Biochemist: The target is HPr kinase from Aquisalinus, an enzyme that phosphorylates the carrier protein HPr; the sequence shown may be only one domain of it. The binder is an 82-residue miniprotein. I'll call the best design so far the template: each mutant is compared with it and replaces it only if superior.
Target sequence: MGSGDRAPIRGTLNHASVVALAIDQDGPLAGVMIEGASGSGKSDLVLRLIEACPWQRTLLVADDSALVSVEGDRIIARPPGTIEGEIEIRGIGIATVPFRDMVRLRAIVRLSSNIRRMPDPETASPAGAGGHALPVLTIDPFQLSAPAKLRYGVRSIVAGHLPAGRQDKPLN
Starting binder: NRRDDEERTFRLQLRLLRRLAEDIPNLSLREADRGLRVARLVRNQARREGSSDEQMRELDEAYEQARRAYEEVRRRSERENQ

Folding the sequences together gives this model.
Amino acid sequence: MGSGDRAPIRGTLNHASVVALAIDQDGPLAGVMIEGASGSGKSDLVLRLIEACPWQRTLLVADDSALVSVEGDRIIARPPGTIEGEIEIRGIGIATVPFRDMVRLRAIVRLSSNIRRMPDPETASPAGAGGHALPVLTIDPFQLSAPAKLRYGVRSIVAGHLPAGRQDKPLN
Amino acid sequence: NRRDDEERTFRLQLRLLRRLAEDIPNLSLREADRGLRVARLVRNQARREGSSDEQMRELDEAYEQARRAYEEVRRRSERENQ
Repeated sequence: MGSGDRAPIRGTLNHASVVALAIDQDGPLAGVMIEGASGSGKSDLVLRLIEACPWQRTLLVADDSALVSVEGDRIIARPPGTIEGEIEIRGIGIATVPFRDMVRLRAIVRLSSNIRRMPDPETASPAGAGGHALPVLTIDPFQLSAPAKLRYGVRSIVAGHLPAGRQDKPLN
Repeated sequence: NRRDDEERTFRLQLRLLRRLAEDIPNLSLREADRGLRVARLVRNQARREGSSDEQMRELDEAYEQARRAYEEVRRRSERENQ
């Protein structure tokens, strides 16, 4: 038996939830790091993203805390805990959802109820990302459309477009 | 702001270390080993980022609890292999 579980565990702990988001029927899952304090709607949004996934391929990676590292030229997120697939849902308790143990991050989502109609492009580098930046989407998690907006925004990012109005072509 | 961010980071780290210590006794040796390695990584992060002596004392206590839990799992595994 190989010792893959004994490979170096690397990363910096971040206060964030991470999903491996399906953005199409059969392509790679896109890692989304959702920032926000406890009680800000992170876990509800994660659950809604999983439940609303048209292909039933969206998976939890980390609830409320995640390890972030650079592996090669990619930013990787992993869960820090030992219990797989559990997410704490305020008012309900612990739920078990489909999960995976790592994902390449493609976007950061920040939660806010104050959304500009046409936001300026934004990037950020999470702790542990070695200064490498990711596009930032700001989402109001309490809007009914939040999962759809998030999935569309990440799909646009992966296709090479920034999630804002018309602008110059991004370098990635 | 920064002070609030540092306090939130400390609380996140402490919660995680305590949860690892609670989980480890019920894990296989391989899973317990992973848990302890994560605990060490988190404690090292706190030290590297300049956590206060008081914070480090609490984090070190939680880490030590995880380490003791791991040692118990290791000893159990050795008895089962006799």
What does the site look like?

Structural biologist: First, a caution: every structure and every outcome here is computed, not measured, so real binding remains unknown. The target offers a strand, T12 to H15, with S65 beside it, flanked by loops carrying R6, I9, R10, D64 and P80 to T82. Two binder helices cover it. On helix 1, L12 and L16 lie against target L13, and R15 pairs with target D64. On helix 2, R30 pairs with D5, R34 and L41 cover I9, and Q45 holds the backbone of L13.

Biochemist: The first mutant carries L12F, R30S, R34Y and L41R. How does it do?

Structural biologist: It is far inferior by the score. The old side chains touch L13, H15 and S65 (L12), D5 (R30), and I9 (R34 and L41). The mutant has no reliable predicted placement, so its new contacts are unknown. L41R may contribute, since it puts a charge where a greasy side chain met I9.

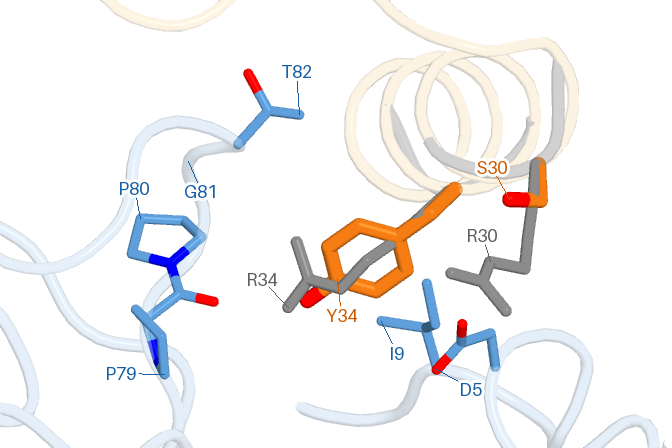
R34Y and R30S laid onto the template's pose: old side chains gray, new ones orange, target residues including D5, I9 and T82 blue. Only one of the repeated predictions is pictured each time, with dashes for its possible hydrogen bonds; a bond that most other predictions lack is treated as absent in the text.

Biochemist: Next, L12E, R15K and R19K on helix 1, with V38L on helix 2.

Structural biologist: This combination is expected to hurt badly. L12 touches L13, H15 and S65, R15 pairs with D64, V38 covers I9, L67 and P80, and R19 has no steady contact. The model again loses a dependable pose. A likely contributor is L12E, which brings a negative charge to a greasy contact.

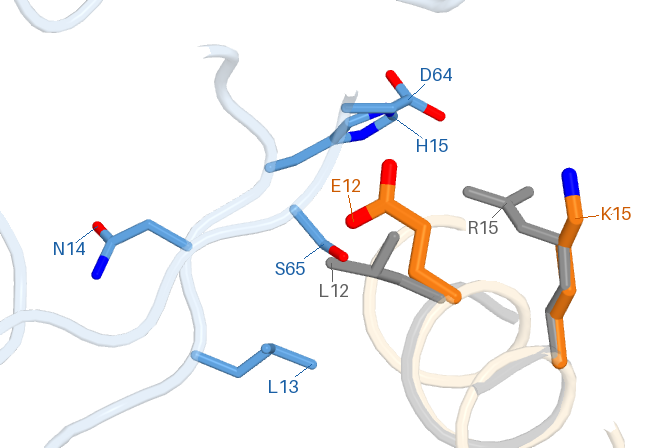
L12E and R15K laid onto the template's pose, near target L13, H15, D64 and S65.

Biochemist: What about R15V, L27F and R37Q?

Structural biologist: Far inferior by the score. R15 gives up its pairing with D64, as valine has no charge, and that may matter. L27, in the loop between the helices, touches T82; R37 bonds to the backbone of A7 and rests on I9. What replaces those contacts can't be read from so uncertain a pose.

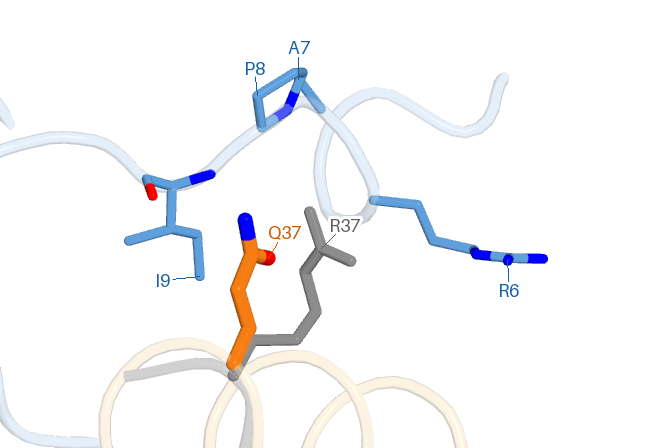
R37Q laid onto the template's pose, near target R6, A7, P8 and I9.

Biochemist: Now D23E, D33H, R34I and E49L.

Structural biologist: The score puts this mutant far behind the template. R34 is the busiest of the four, covering I9 and hydrogen-bonding to the backbones of P79 and G81. Isoleucine's side chain can't make such bonds, a plausible part of the loss. D23 meets I83, E49 only grazes T12, and D33 has no steady contact. No trustworthy new interface emerges.

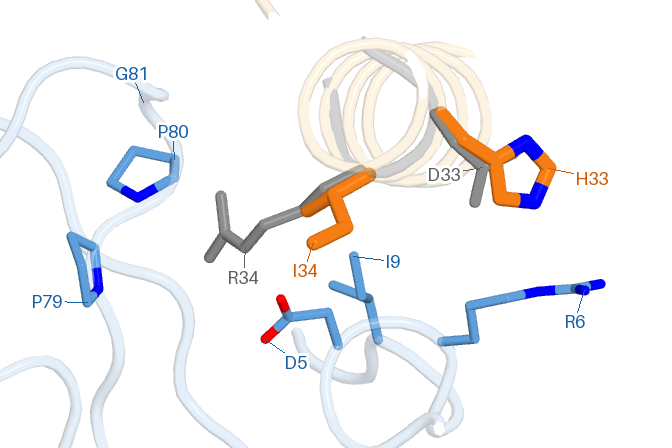
R34I and D33H laid onto the template's pose, near target D5, I9, P79 and G81.

Biochemist: And D23L, L27N and L41M?

Structural biologist: Expected to hurt, and by a wide margin. D23 touches I83, L27 touches T82, and L41 covers I9 and R10. L27N swaps a greasy side chain for a polar one, which may weaken the loop's contact. The predicted placement is too unsure to show what follows.

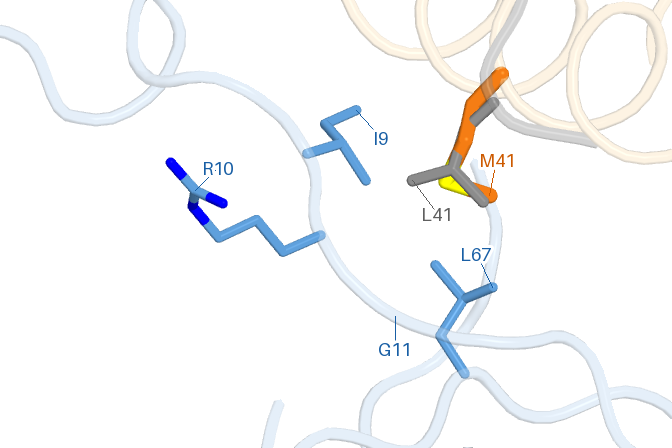
L41M near target I9, R10, G11 and L67.

Biochemist: Then L16M, L20V, E31N and Q45D.

Structural biologist: Far inferior once more. L16 covers L13 and P80, while Q45 touches T12 and L13 and bonds to L13's backbone. L20 and E31 make only glancing contact around T82. Q45D adds a negative charge at the strand, a possible cause, but the mutant's own contacts are unresolved.

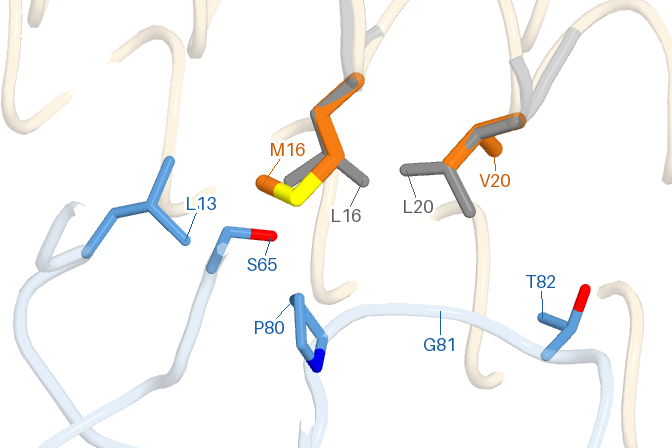
L16M and L20V laid onto the template's pose, near target L13, S65, P80 and T82.

Biochemist: How about R19T, L27Q and R30K?

Structural biologist: It is much the weaker design by the score. R30K keeps the positive charge facing D5, so lost charge can't be the explanation there. R19 has no steady contact to lose, and L27 touches T82. With no settled pose, the contacts don't explain the drop.

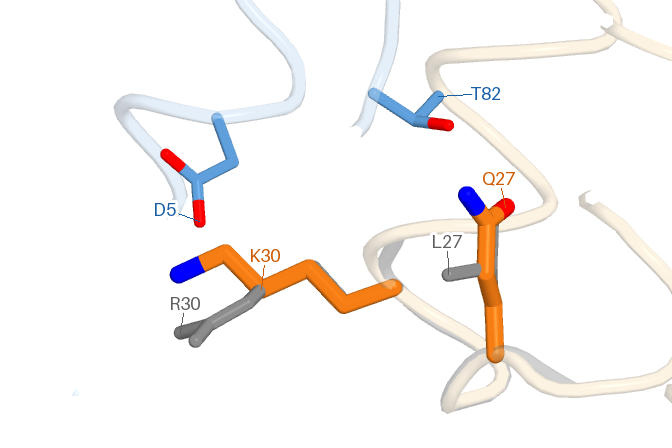
L27Q and R30K laid onto the template's pose, near target D5 and T82.

Biochemist: L12S, R15M and D33K come next.

Structural biologist: These mutations are expected to hurt severely. L12 spans L13, H15 and S65, and serine is small and polar, so it probably covers less of that patch. R15M also removes the charge that meets D64; D33 has no steady contact. The new arrangement can't be modelled with confidence.

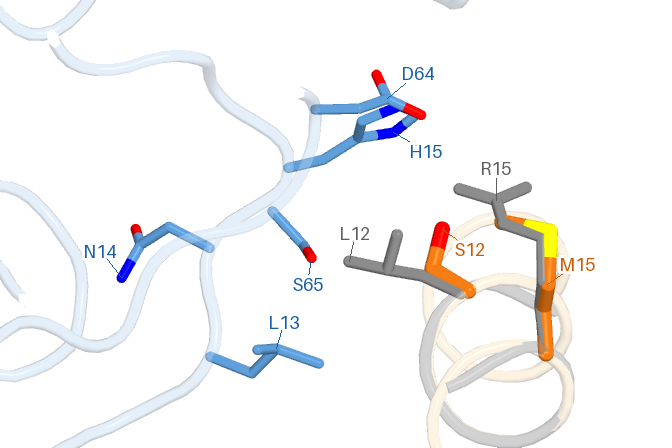
L12S and R15M laid onto the template's pose, near target L13, H15, D64 and S65.

Biochemist: Take L12Q, E31A and Q45R.

Structural biologist: Far inferior by the score. L12 and Q45 both rest on L13, and Q45 also bonds to its backbone; E31 merely brushes T82. L12Q makes a greasy contact polar, which may be part of the trouble. The mutant's interface stays undefined.

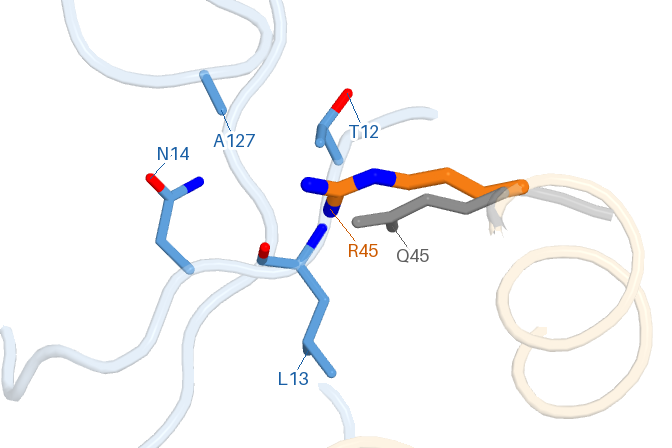
Q45R laid onto the template's pose, near target T12, L13, N14 and A127.

Biochemist: Now L27F, R30H, Q45M and E49K.

Structural biologist: The prediction is heavily against it. Q45M gives up a side chain that bonds to the backbone of L13, and methionine is a poor substitute for that job. L27 touches T82, R30 pairs with D5, and E49 barely reaches T12. No replacement contacts can be trusted.

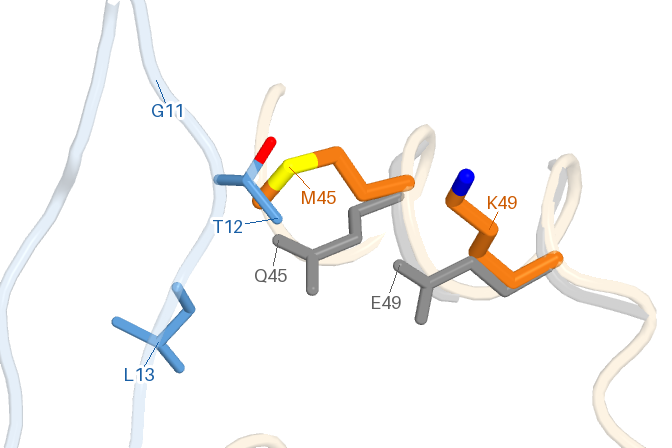
Q45M and E49K laid onto the template's pose, near target G11, T12 and L13.

Biochemist: What of Q13K, L16D and R30P?

Structural biologist: A far inferior score. L16 sits on L13 and P80, and L16D puts a negative charge against those greasy residues, a reasonable suspect. Q13 makes slight contact with L13, and R30 pairs with D5. The pose is again unreliable.

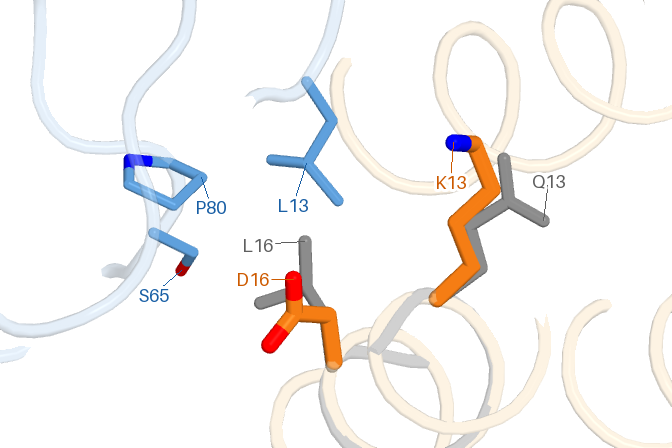
L16D and Q13K laid onto the template's pose, near target L13, S65 and P80.

Biochemist: Next, four on helix 2: E31P, R37Y, Q45I and E49R.

Structural biologist: Together they are expected to hurt greatly. Q45I removes the polar group that holds L13's backbone, which may count. R37 bonds to A7's backbone and touches I9, while E31 and E49 have only light contact with T82 and T12. The mutant's contacts remain unclear.

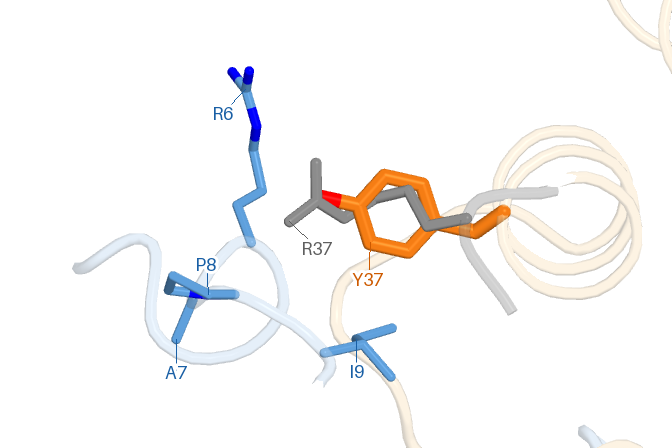
R37Y laid onto the template's pose, near target R6, A7, P8 and I9.

Biochemist: L12I, L20M, D33P and L41Y?

Structural biologist: Far inferior. L12 and L41 cover the L13 and I9 patches, L20 skims P80 to T82, and D33 has no steady contact. D33P could still matter, because proline fits poorly inside a helix. Nothing firm can be said of the new contacts.

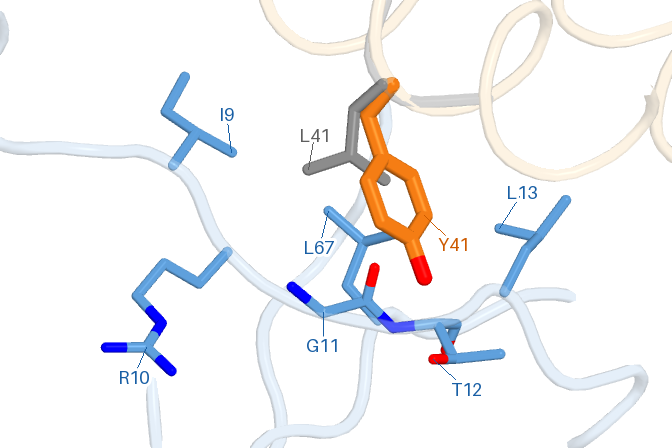
L41Y laid onto the template's pose, near target I9, R10, L13 and L67.

Biochemist: Now L12F, D23H, E31K and R37Q. Two of these have appeared before, in other company.

Structural biologist: This mutant is superior by the score, so all four mutations enter the template. F12 keeps L13, H15 and S65 and adds N14, perhaps because phenylalanine is larger. Q37 still touches I9 and now bonds to its backbone instead of A7's. H23 touches I83 more lightly than D23 did, and K31 still only grazes T82. Elsewhere, L41 gains L67, but L16 loses P80 and R34 loses its bonds to P79 and G81. The credit can't be divided among the four.

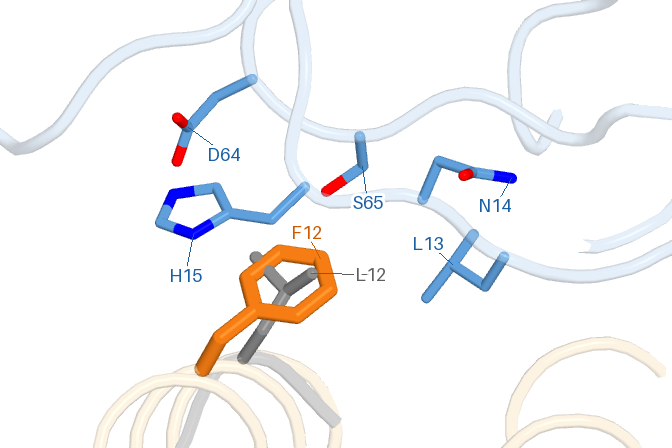
L12F near target L13, N14, H15, D64 and S65.

Biochemist: On that new template, R8A, L27H and Q45F.

Structural biologist: Far inferior by the score. Q45 still touches T12 and L13 and bonds to L13's backbone; phenylalanine's side chain can't make that bond, which may hurt. R8 lightly meets A37, and L27 now only skims T82. The resulting pose is not dependable.

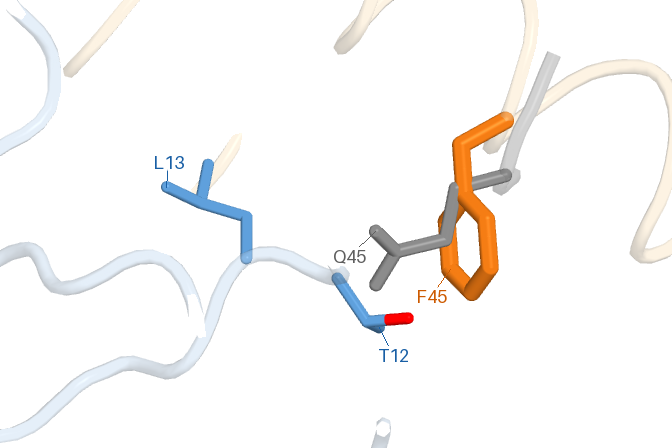
Q45F near target T12 and L13.

Biochemist: L20F, H23F, K31E and L41T, the third restoring the original residue?

Structural biologist: It is expected to hurt strongly. L41 covers I9 and L67, and threonine is smaller and more polar, so that contact probably suffers. The other three positions make only slight contacts, with T82 or I83. Where the mutant would sit is uncertain.

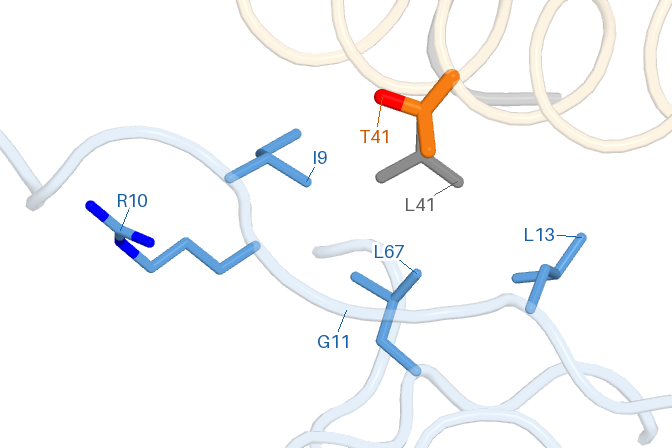
L41T laid onto the template's pose, near target I9, R10, L13 and L67.

Biochemist: Then L16F and R19K on helix 1, with G35D on helix 2.

Structural biologist: Far superior by the score, and all three are carried forward. L16 touches only L13 in this template; F16 reaches L13, S65 and P80. G35 merely grazes T82, whereas D35 rests on it and hydrogen-bonds to it, backbone included. K19, like R19, has no steady contact. K31 now settles on T82 and V42 on L13, though Q37 loses its bond to I9's backbone. The larger aromatic ring and the new polar group plausibly both help, but they aren't tested apart.

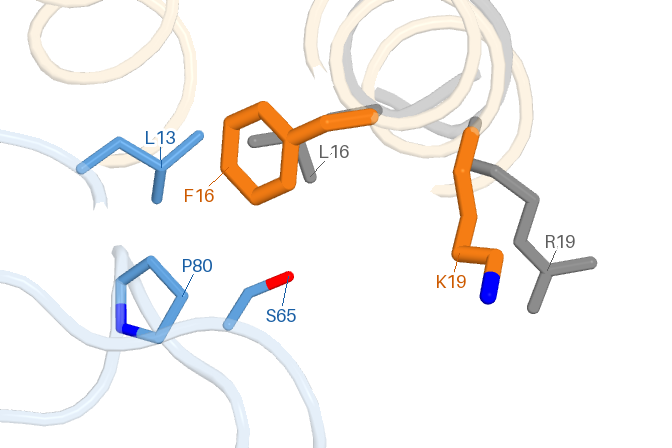
L16F and R19K near target L13, S65 and P80.

Biochemist: And F12I, F16R, R34P and L41F on this template?

Structural biologist: Far inferior, so the template stands. F12 and F16 share L13 and S65, with F12 also reaching N14 and H15, and F16 reaching P80. F16R puts a charge into that mostly greasy contact, a likely problem. R34 touches I9 and T82 despite lying near R6, a like charge, and L41 covers I9 and R10. No confident new contacts replace these.

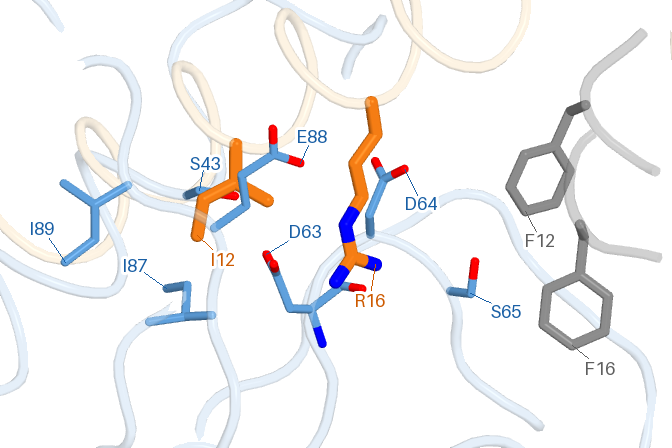
F16R and F12I laid onto the template's pose, near target D63, D64, S65 and I87.

Biochemist: So which design finishes on top?

Structural biologist: The one with L12F, L16F, R19K, D23H, E31K, G35D and R37Q, far superior to the starting binder by the score.
Final binder: NRRDDEERTFRFQLRFLRKLAEHIPNLSLRKADRDLQVARLVRNQARREGSSDEQMRELDEAYEQARRAYEEVRRRSERENQ

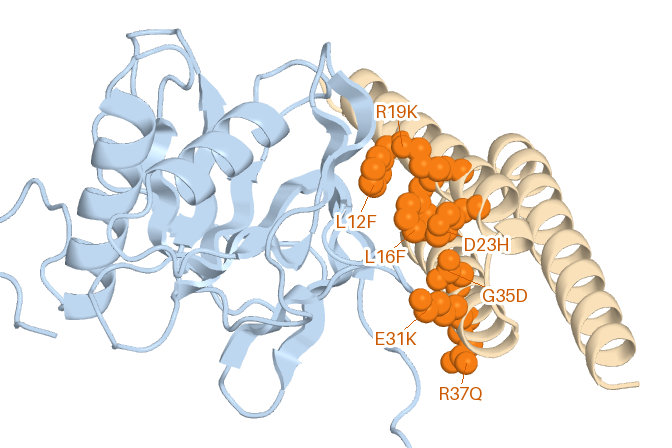
The whole final complex, target pale blue and binder pale orange, with side chains that differ from the start as orange spheres.

Biochemist: What does this target want from a binder?

Structural biologist: The predictions favor large aromatic side chains at 12 and 16, over L13, S65 and their neighbors. Both superior mutants add a phenylalanine there, though L12F also appears in a failed one. Polar or charged residues at these positions appear only in failures, as do L12I and L16M.

On helix 2, they favor keeping L41 over I9 and R10, and Q45 on the strand, where it touches T12 and L13 and holds L13's backbone. Five different replacements at each position all sit in far inferior mutants. V38 and V42 add greasy contact. Near T82, an aspartate at 35 looks useful, with K31 alongside. At 37, glutamine is acceptable in the right company. R34 is best left alone, since tyrosine, isoleucine and proline all come with failures.

Avoid charges in the greasy patches, and be wary of proline within the helices. Since every mutant combines several mutations, these are leanings, not proofs; testing the mutations singly would show which ones matter.